Scientist: The target is an HTH HARE-type domain-containing protein from Pseudonocardiaceae.

Its sequence is: MAETLTAQEVAQWMANQVSEHGELYQEDALHLIEKNFGEEFTEQKDNGSWGIASAVLKAFTSLTTETVVWVKGERYWRPREDGDAPGRSQDA

The starting nanobody is: QVQLVESGGGLVQPGGSLRLSCAASGFTSNDFVLGWFRQDPGKEREFVAALNWYFGSTAYADSVKGRFTISRDNAKNTLYLQMNNPKPEDTAVYYCARLERPVISEKAEEYDYWGQGTQVTVSS

Colleague: All structures and binding outcomes here are computed, not measured.

Scientist: Numbering each chain sequentially, the binder's Pro102, in CDR3, rests against target Asn36 and Phe37. Does the Pro102Ala mutant bind more tightly than the starting design?

Colleague: Yes, it is predicted to, and it becomes the current lead. Ala102 keeps target Phe37 and forms a backbone-to-backbone hydrogen bond with Asn36, probably because alanine has the amide hydrogen that proline lacks.

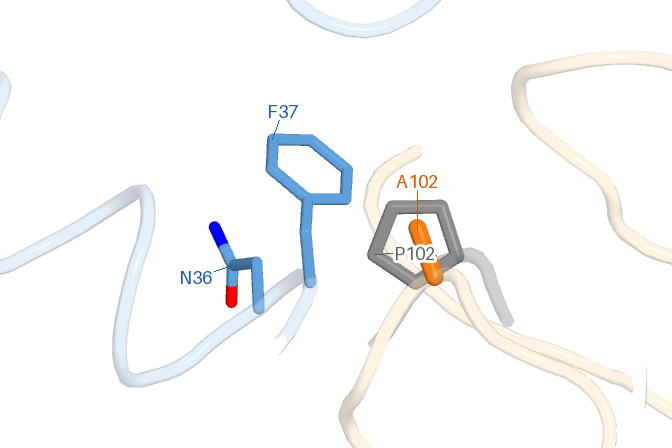
Pro102Ala beside target Asn36 and Phe37, with the old side chain gray, the new one orange and target residues blue. These views use one predicted model apiece and draw its polar contacts as dashes; the description keeps to bonds found in a majority of the models.

Scientist: Would replacing that alanine at target Asn36 and Phe37, with Ala102Leu, hurt binding?

Colleague: Yes, it's predicted to hurt. Leucine keeps both contacts, and binder Glu100 gains a backbone hydrogen bond to target Lys35, but binder Ile104 loses its backbone pairing with target Glu3. The added bulk may shift the loop.

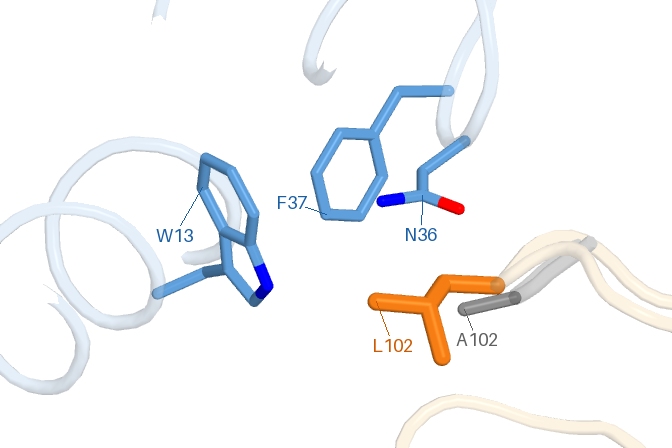
Ala102Leu beside target Trp13, Asn36 and Phe37.

Scientist: In CDR2, Ser57 hydrogen-bonds to target Glu3. Ser57Phe would impair recognition. True?

Colleague: True, the predicted loss is large, and no reliable bound arrangement emerges. In this design, the ring may be unable to compensate for losing serine's hydroxyl.

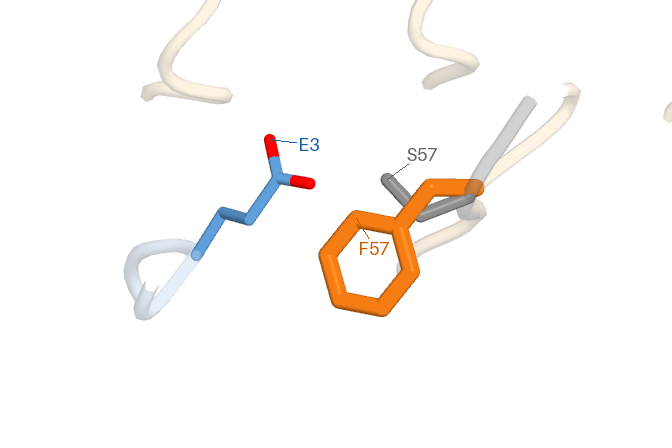
Ser57Phe, laid onto the earlier design's pose, near target Glu3.

Scientist: Ala59, also in CDR2, just brushes target Met1. Would Ala59Thr make binding worse or better?

Colleague: Worse, by prediction. Threonine makes no lasting contact with the target, so the contacts offer little explanation.

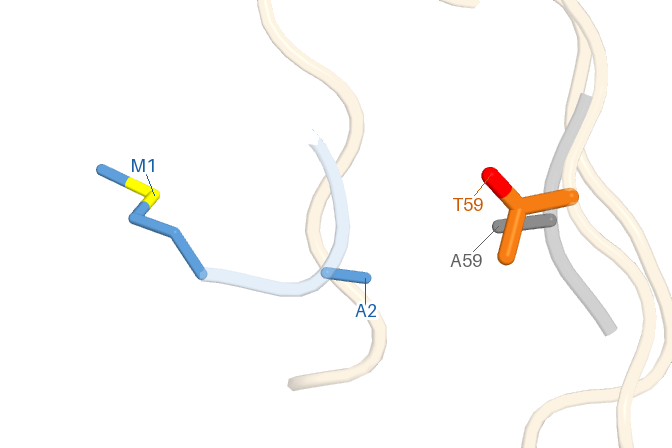
Ala59Thr near target Met1 and Ala2.

Scientist: In CDR3, Arg101 grazes target Lys35 and Asn36, while Val103 lies against target Glu3, Leu5 and Phe37. Binder Ile104 holds that Glu3 through packing and backbone bonds. Briefly: Arg101Trp+Val103Ile+Ile104Gln and binding?

Colleague: A severe predicted loss, with no dependable placement on the target. No single swap can be blamed.

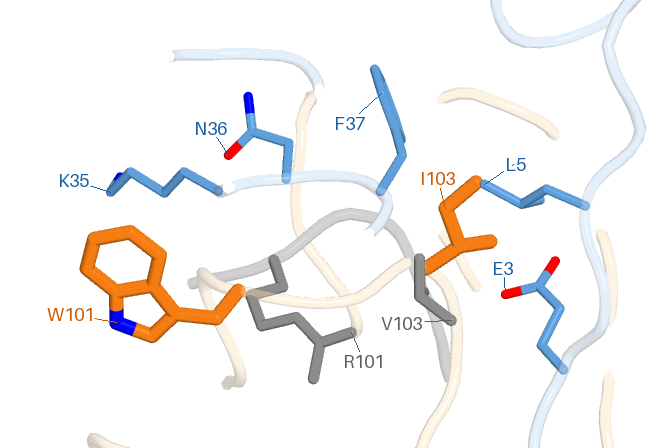
Val103Ile and Arg101Trp, overlaid on the earlier pose, with target Glu3, Leu5, Lys35, Asn36 and Phe37.

Scientist: CDR1's Asp31 hydrogen-bonds to target Trp13, and CDR2's Asn52 to target Glu3. Binder Tyr54 leans on that Trp13 and bonds to target Asn16. Where does Asp31Lys+Asn52Asp+Tyr54Asn stand against the current lead?

Colleague: Far behind in predicted binding, and the complex is uncertain. Losing an aromatic ring or putting a negative charge beside target Glu3 could contribute, but neither effect is isolated.

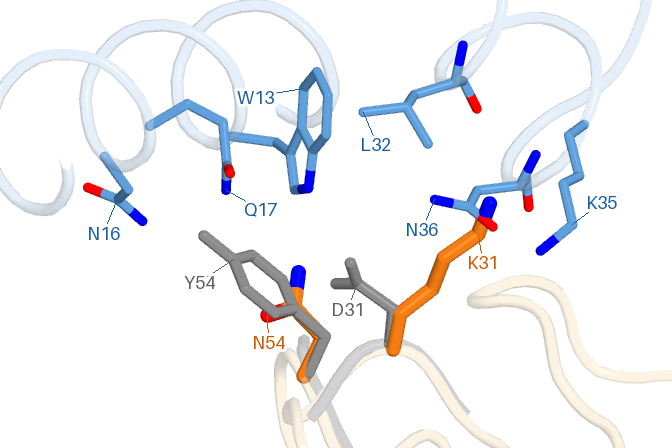
Tyr54Asn and Asp31Lys, overlaid on the earlier pose, with target residues including Trp13, Asn16 and Asn36.

Scientist: Binder Asn52 and Ile104 both bond to target Glu3, while binder Arg101 skims target Lys35 and Asn36. Does Asn52Leu+Arg101Ile+Ile104Asn bind more tightly?

Colleague: No, it is expected to bind much less tightly, and its position is unresolved. Changing two partners of target Glu3 together may be costly.

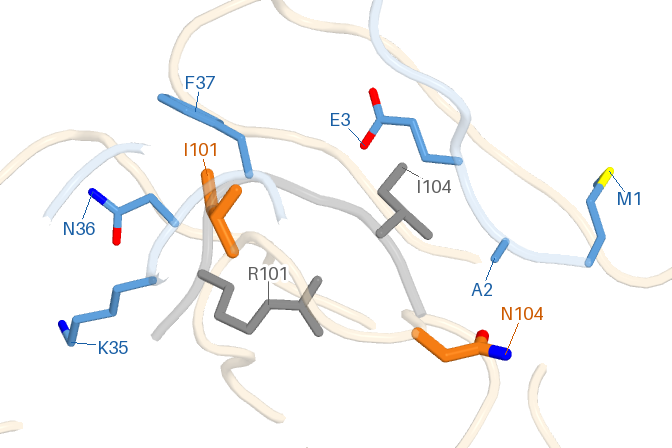
Arg101Ile and Ile104Asn, overlaid on the earlier pose, with target residues including Glu3, Lys35 and Asn36.

Scientist: CDR3's Glu100 only just reaches target Lys35 and Asn36. Would Glu100Asp hurt?

Colleague: Yes, it's predicted to hurt badly. The shorter aspartate has no persistent target contact, though losing so faint a touch hardly explains the drop.

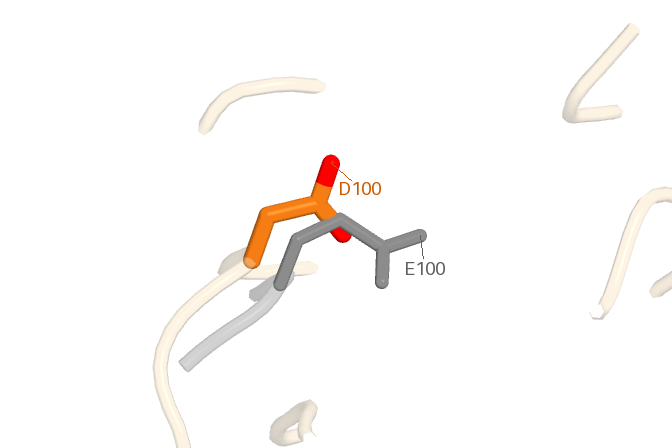
Glu100Asp, with no target residue close enough to draw.

Scientist: Binder Phe32 has no stable target contact. Ala102 meets target Asn36 and Phe37, and its neighbor Val103 meets target Glu3, Leu5 and Phe37. Phe32His+Ala102Leu+Val103Lys would impair recognition. True?

Colleague: True, and heavily, as modelled. On the binder, His32 stays unengaged, Leu102 keeps alanine's partners, and Lys103 lies on target Leu5 and Phe37 and forms a salt bridge with Glu40. Binder Ile104 loses its backbone pairing with target Glu3. A new salt bridge is apparently not enough.

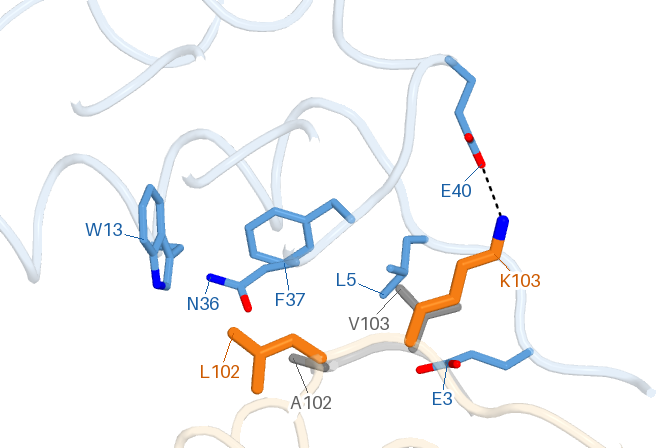
Val103Lys and Ala102Leu with target Glu3, Leu5, Trp13, Asn36, Phe37 and Glu40.

Scientist: Suppose only that valine on target Glu3, Leu5 and Phe37 changes. Is Val103Lys worse or better?

Colleague: Much worse in predicted binding, without a trustworthy bound structure. This version of the loop may accommodate a long, charged side chain poorly.

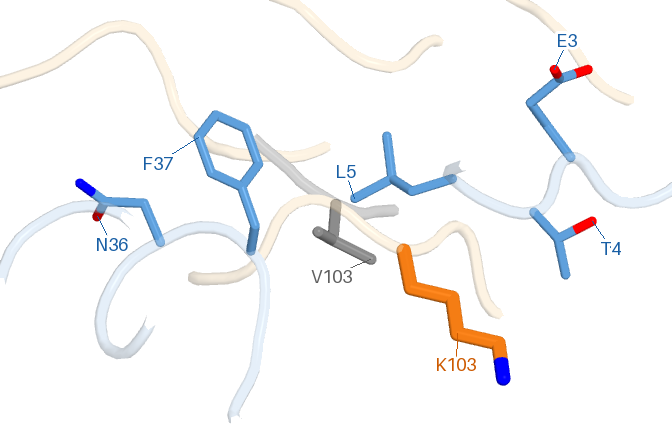
Val103Lys with target Glu3, Thr4, Leu5, Asn36 and Phe37.

Scientist: The current lead still has Glu100 near target Lys35 and Asn36, Ala102 on target Asn36 and Phe37, and Val103 on target Glu3, Leu5 and Phe37. Briefly: Glu100Asp+Ala102Ile+Val103Lys and binding?

Colleague: It improves predicted binding, and all three swaps enter the current lead. Asp100 makes a backbone hydrogen bond to target Lys35. Ile102 fits against target Trp13, Asn36 and Phe37, and both it and Lys103 pair with that Asn36 backbone. Lys103 lies across target Leu5 and Phe37, its charged tip reaching Glu40. Binder Phe55 loses target Leu5, and binder Ile104 its backbone pairing with target Glu3.

Since Glu100Asp and Val103Lys each hurt alone, the swaps probably cooperate to seat the loop. Ala102Ile is never tried alone, so its share is unknown.

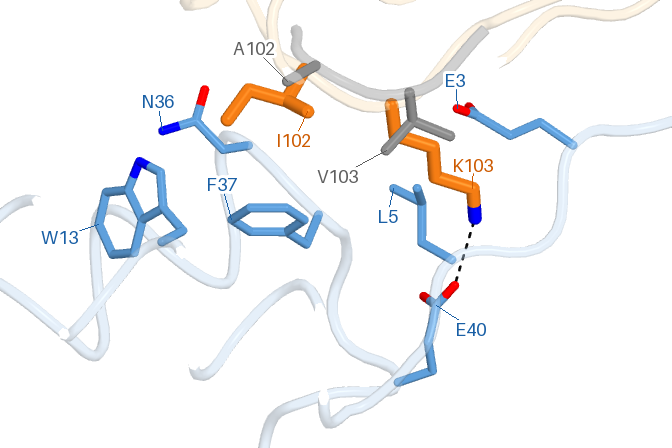
Val103Lys and Ala102Ile with target Glu3, Leu5, Trp13, Asn36, Phe37 and Glu40.

Scientist: Now the binder has Ser57 bonded to target Glu3, Ile102 against target Trp13, Asn36 and Phe37, and Glu106 grazing target Met1. Where does Ser57Tyr+Ile102Leu+Glu106Leu stand?

Colleague: Far behind the current lead, by prediction. Tyr57 covers target Glu3, Leu5 and Glu9 and hydrogen-bonds to the last, but Leu102 misses target Trp13 and Leu106 holds nothing steadily. Binder Asn52 loses its bond to target Glu3, and binder Lys103 leaves target Leu5 and Phe37. Those losses may outweigh the gains.

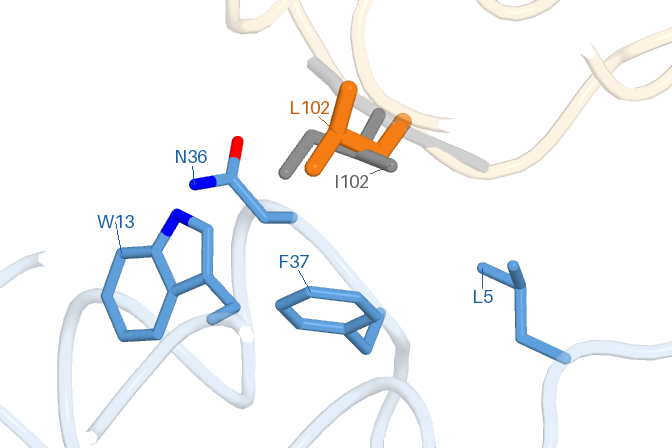
Ile102Leu with target Leu5, Trp13, Asn36 and Phe37.

Scientist: Binder Lys103 engages target Leu5, Asn36, Phe37 and Glu40. Does the Lys103Ile mutant bind more tightly?

Colleague: No, far less tightly, as computed. Isoleucine touches target Glu3 and Leu5 but gives up Phe37, the Asn36 backbone pairing and the Glu40 salt bridge. This loop seems to need lysine's reach and charge.

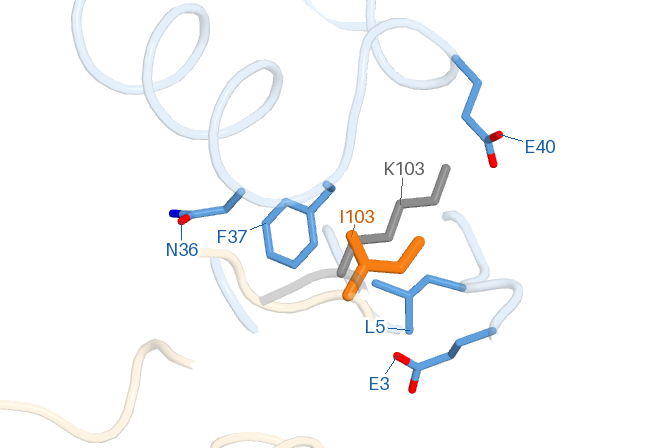
Lys103Ile with target Glu3, Leu5, Asn36, Phe37 and Glu40.

Scientist: In CDR1, Asp31 now only brushes target Trp13 and Asn36, and Val33 has no regular partner. Binder Ile102 sits on target Trp13, Asn36 and Phe37. Would Asp31Glu+Val33Thr+Ile102Leu hurt?

Colleague: Yes, a large loss is predicted. Glu31 hydrogen-bonds to target Trp13 and Asn36, but Thr33 stays idle and Leu102 misses that Trp13. The bonds from binder Asn52 to target Glu3 and binder Asp100 to target Lys35 also go. Every mutant with Leu102 falls behind, suggesting a poor shape, though it isn't isolated here.

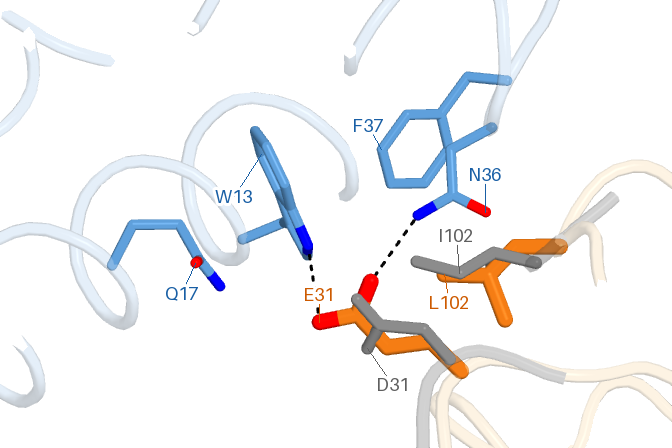
Ile102Leu and Asp31Glu with target Trp13, Gln17, Asn36 and Phe37.

Scientist: Binder Ser57 still hydrogen-bonds to target Glu3. Ser57Trp would impair recognition. True?

Colleague: True, predicted recognition falls sharply. Tryptophan spreads over target Glu3, Thr4, Leu5 and Glu9, but binder Phe55 loses target Phe37, and binder Asn52 and Ile104 lose hydrogen bonds to target Glu3. The bulky indole may displace its neighbors.

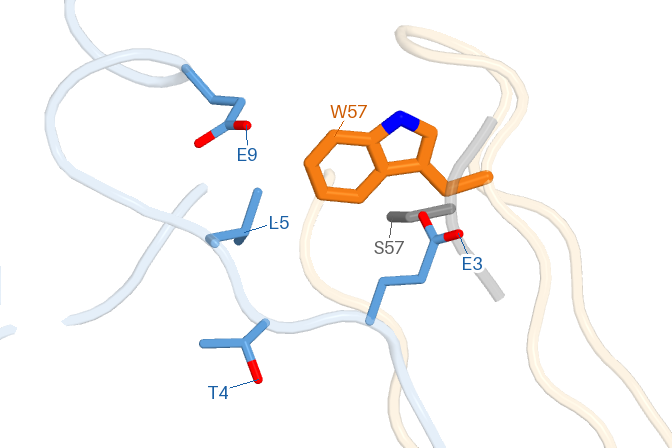
Ser57Trp with target Glu3, Thr4, Leu5 and Glu9.

Scientist: Take that same serine, bonded to target Glu3. Would Ser57Phe make the current lead worse or better?

Colleague: Better, according to the prediction, so it is kept. Phe57 settles on target Glu3, Leu5 and Glu9, and binder Phe55 regains target Leu5 while keeping Phe37. Binder Asn52 and Ile104 lose their hydrogen bonds to target Glu3, and binder Ile102 leaves target Trp13. Phenylalanine may add packing without tryptophan's crowding. The same swap was very harmful earlier, so its benefit appears to depend on the remodelled CDR3.

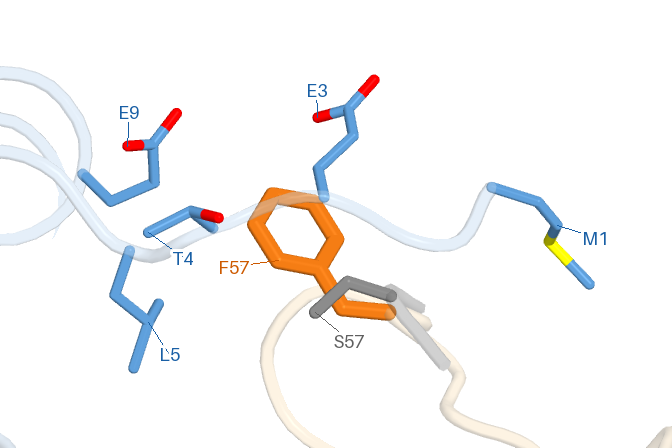
Ser57Phe with target Met1, Glu3, Thr4, Leu5 and Glu9.

Scientist: Which design is best overall?

Colleague: That one, Ser57Phe+Glu100Asp+Pro102Ile+Val103Lys, which is predicted to bind far better than the start and has a confidently modelled interface.

Its sequence is: QVQLVESGGGLVQPGGSLRLSCAASGFTSNDFVLGWFRQDPGKEREFVAALNWYFGFTAYADSVKGRFTISRDNAKNTLYLQMNNPKPEDTAVYYCARLDRIKISEKAEEYDYWGQGTQVTVSS

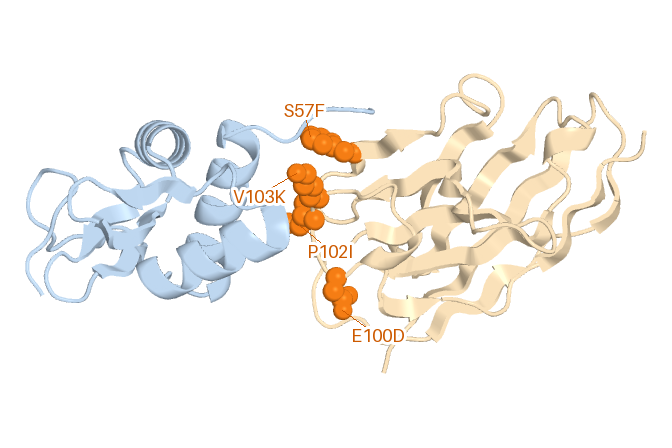
The final complex, with the target pale blue, the binder pale orange and side chains that differ from the start as orange spheres.

Scientist: What does this target want from a binder?

Colleague: The predictions favor hydrophobic cover over target Leu5 and Phe37, with backbone hydrogen bonds to the helix at Lys35 and Asn36. CDR3 supplies these with a short Asp100, a beta-branched Ile102 and a long, positive Lys103 that also reaches target Glu40, best kept as a set. In CDR2 they favor aromatics: Tyr54 at target Trp13 and Asn16, and Phe55 and Phe57 over target Leu5 and Glu9. Binder Asp31 and Arg101 add packing against target Asn36.

On the binder, they disfavor proline or leucine at 102, threonine at 59, tryptophan at 57, and trading Lys103 for isoleucine. They also warn against moving swaps out of context: Phe57, Asp100 and Lys103 all belong to the best design, yet each sharply weakens predicted binding when added alone to the Ala102 design.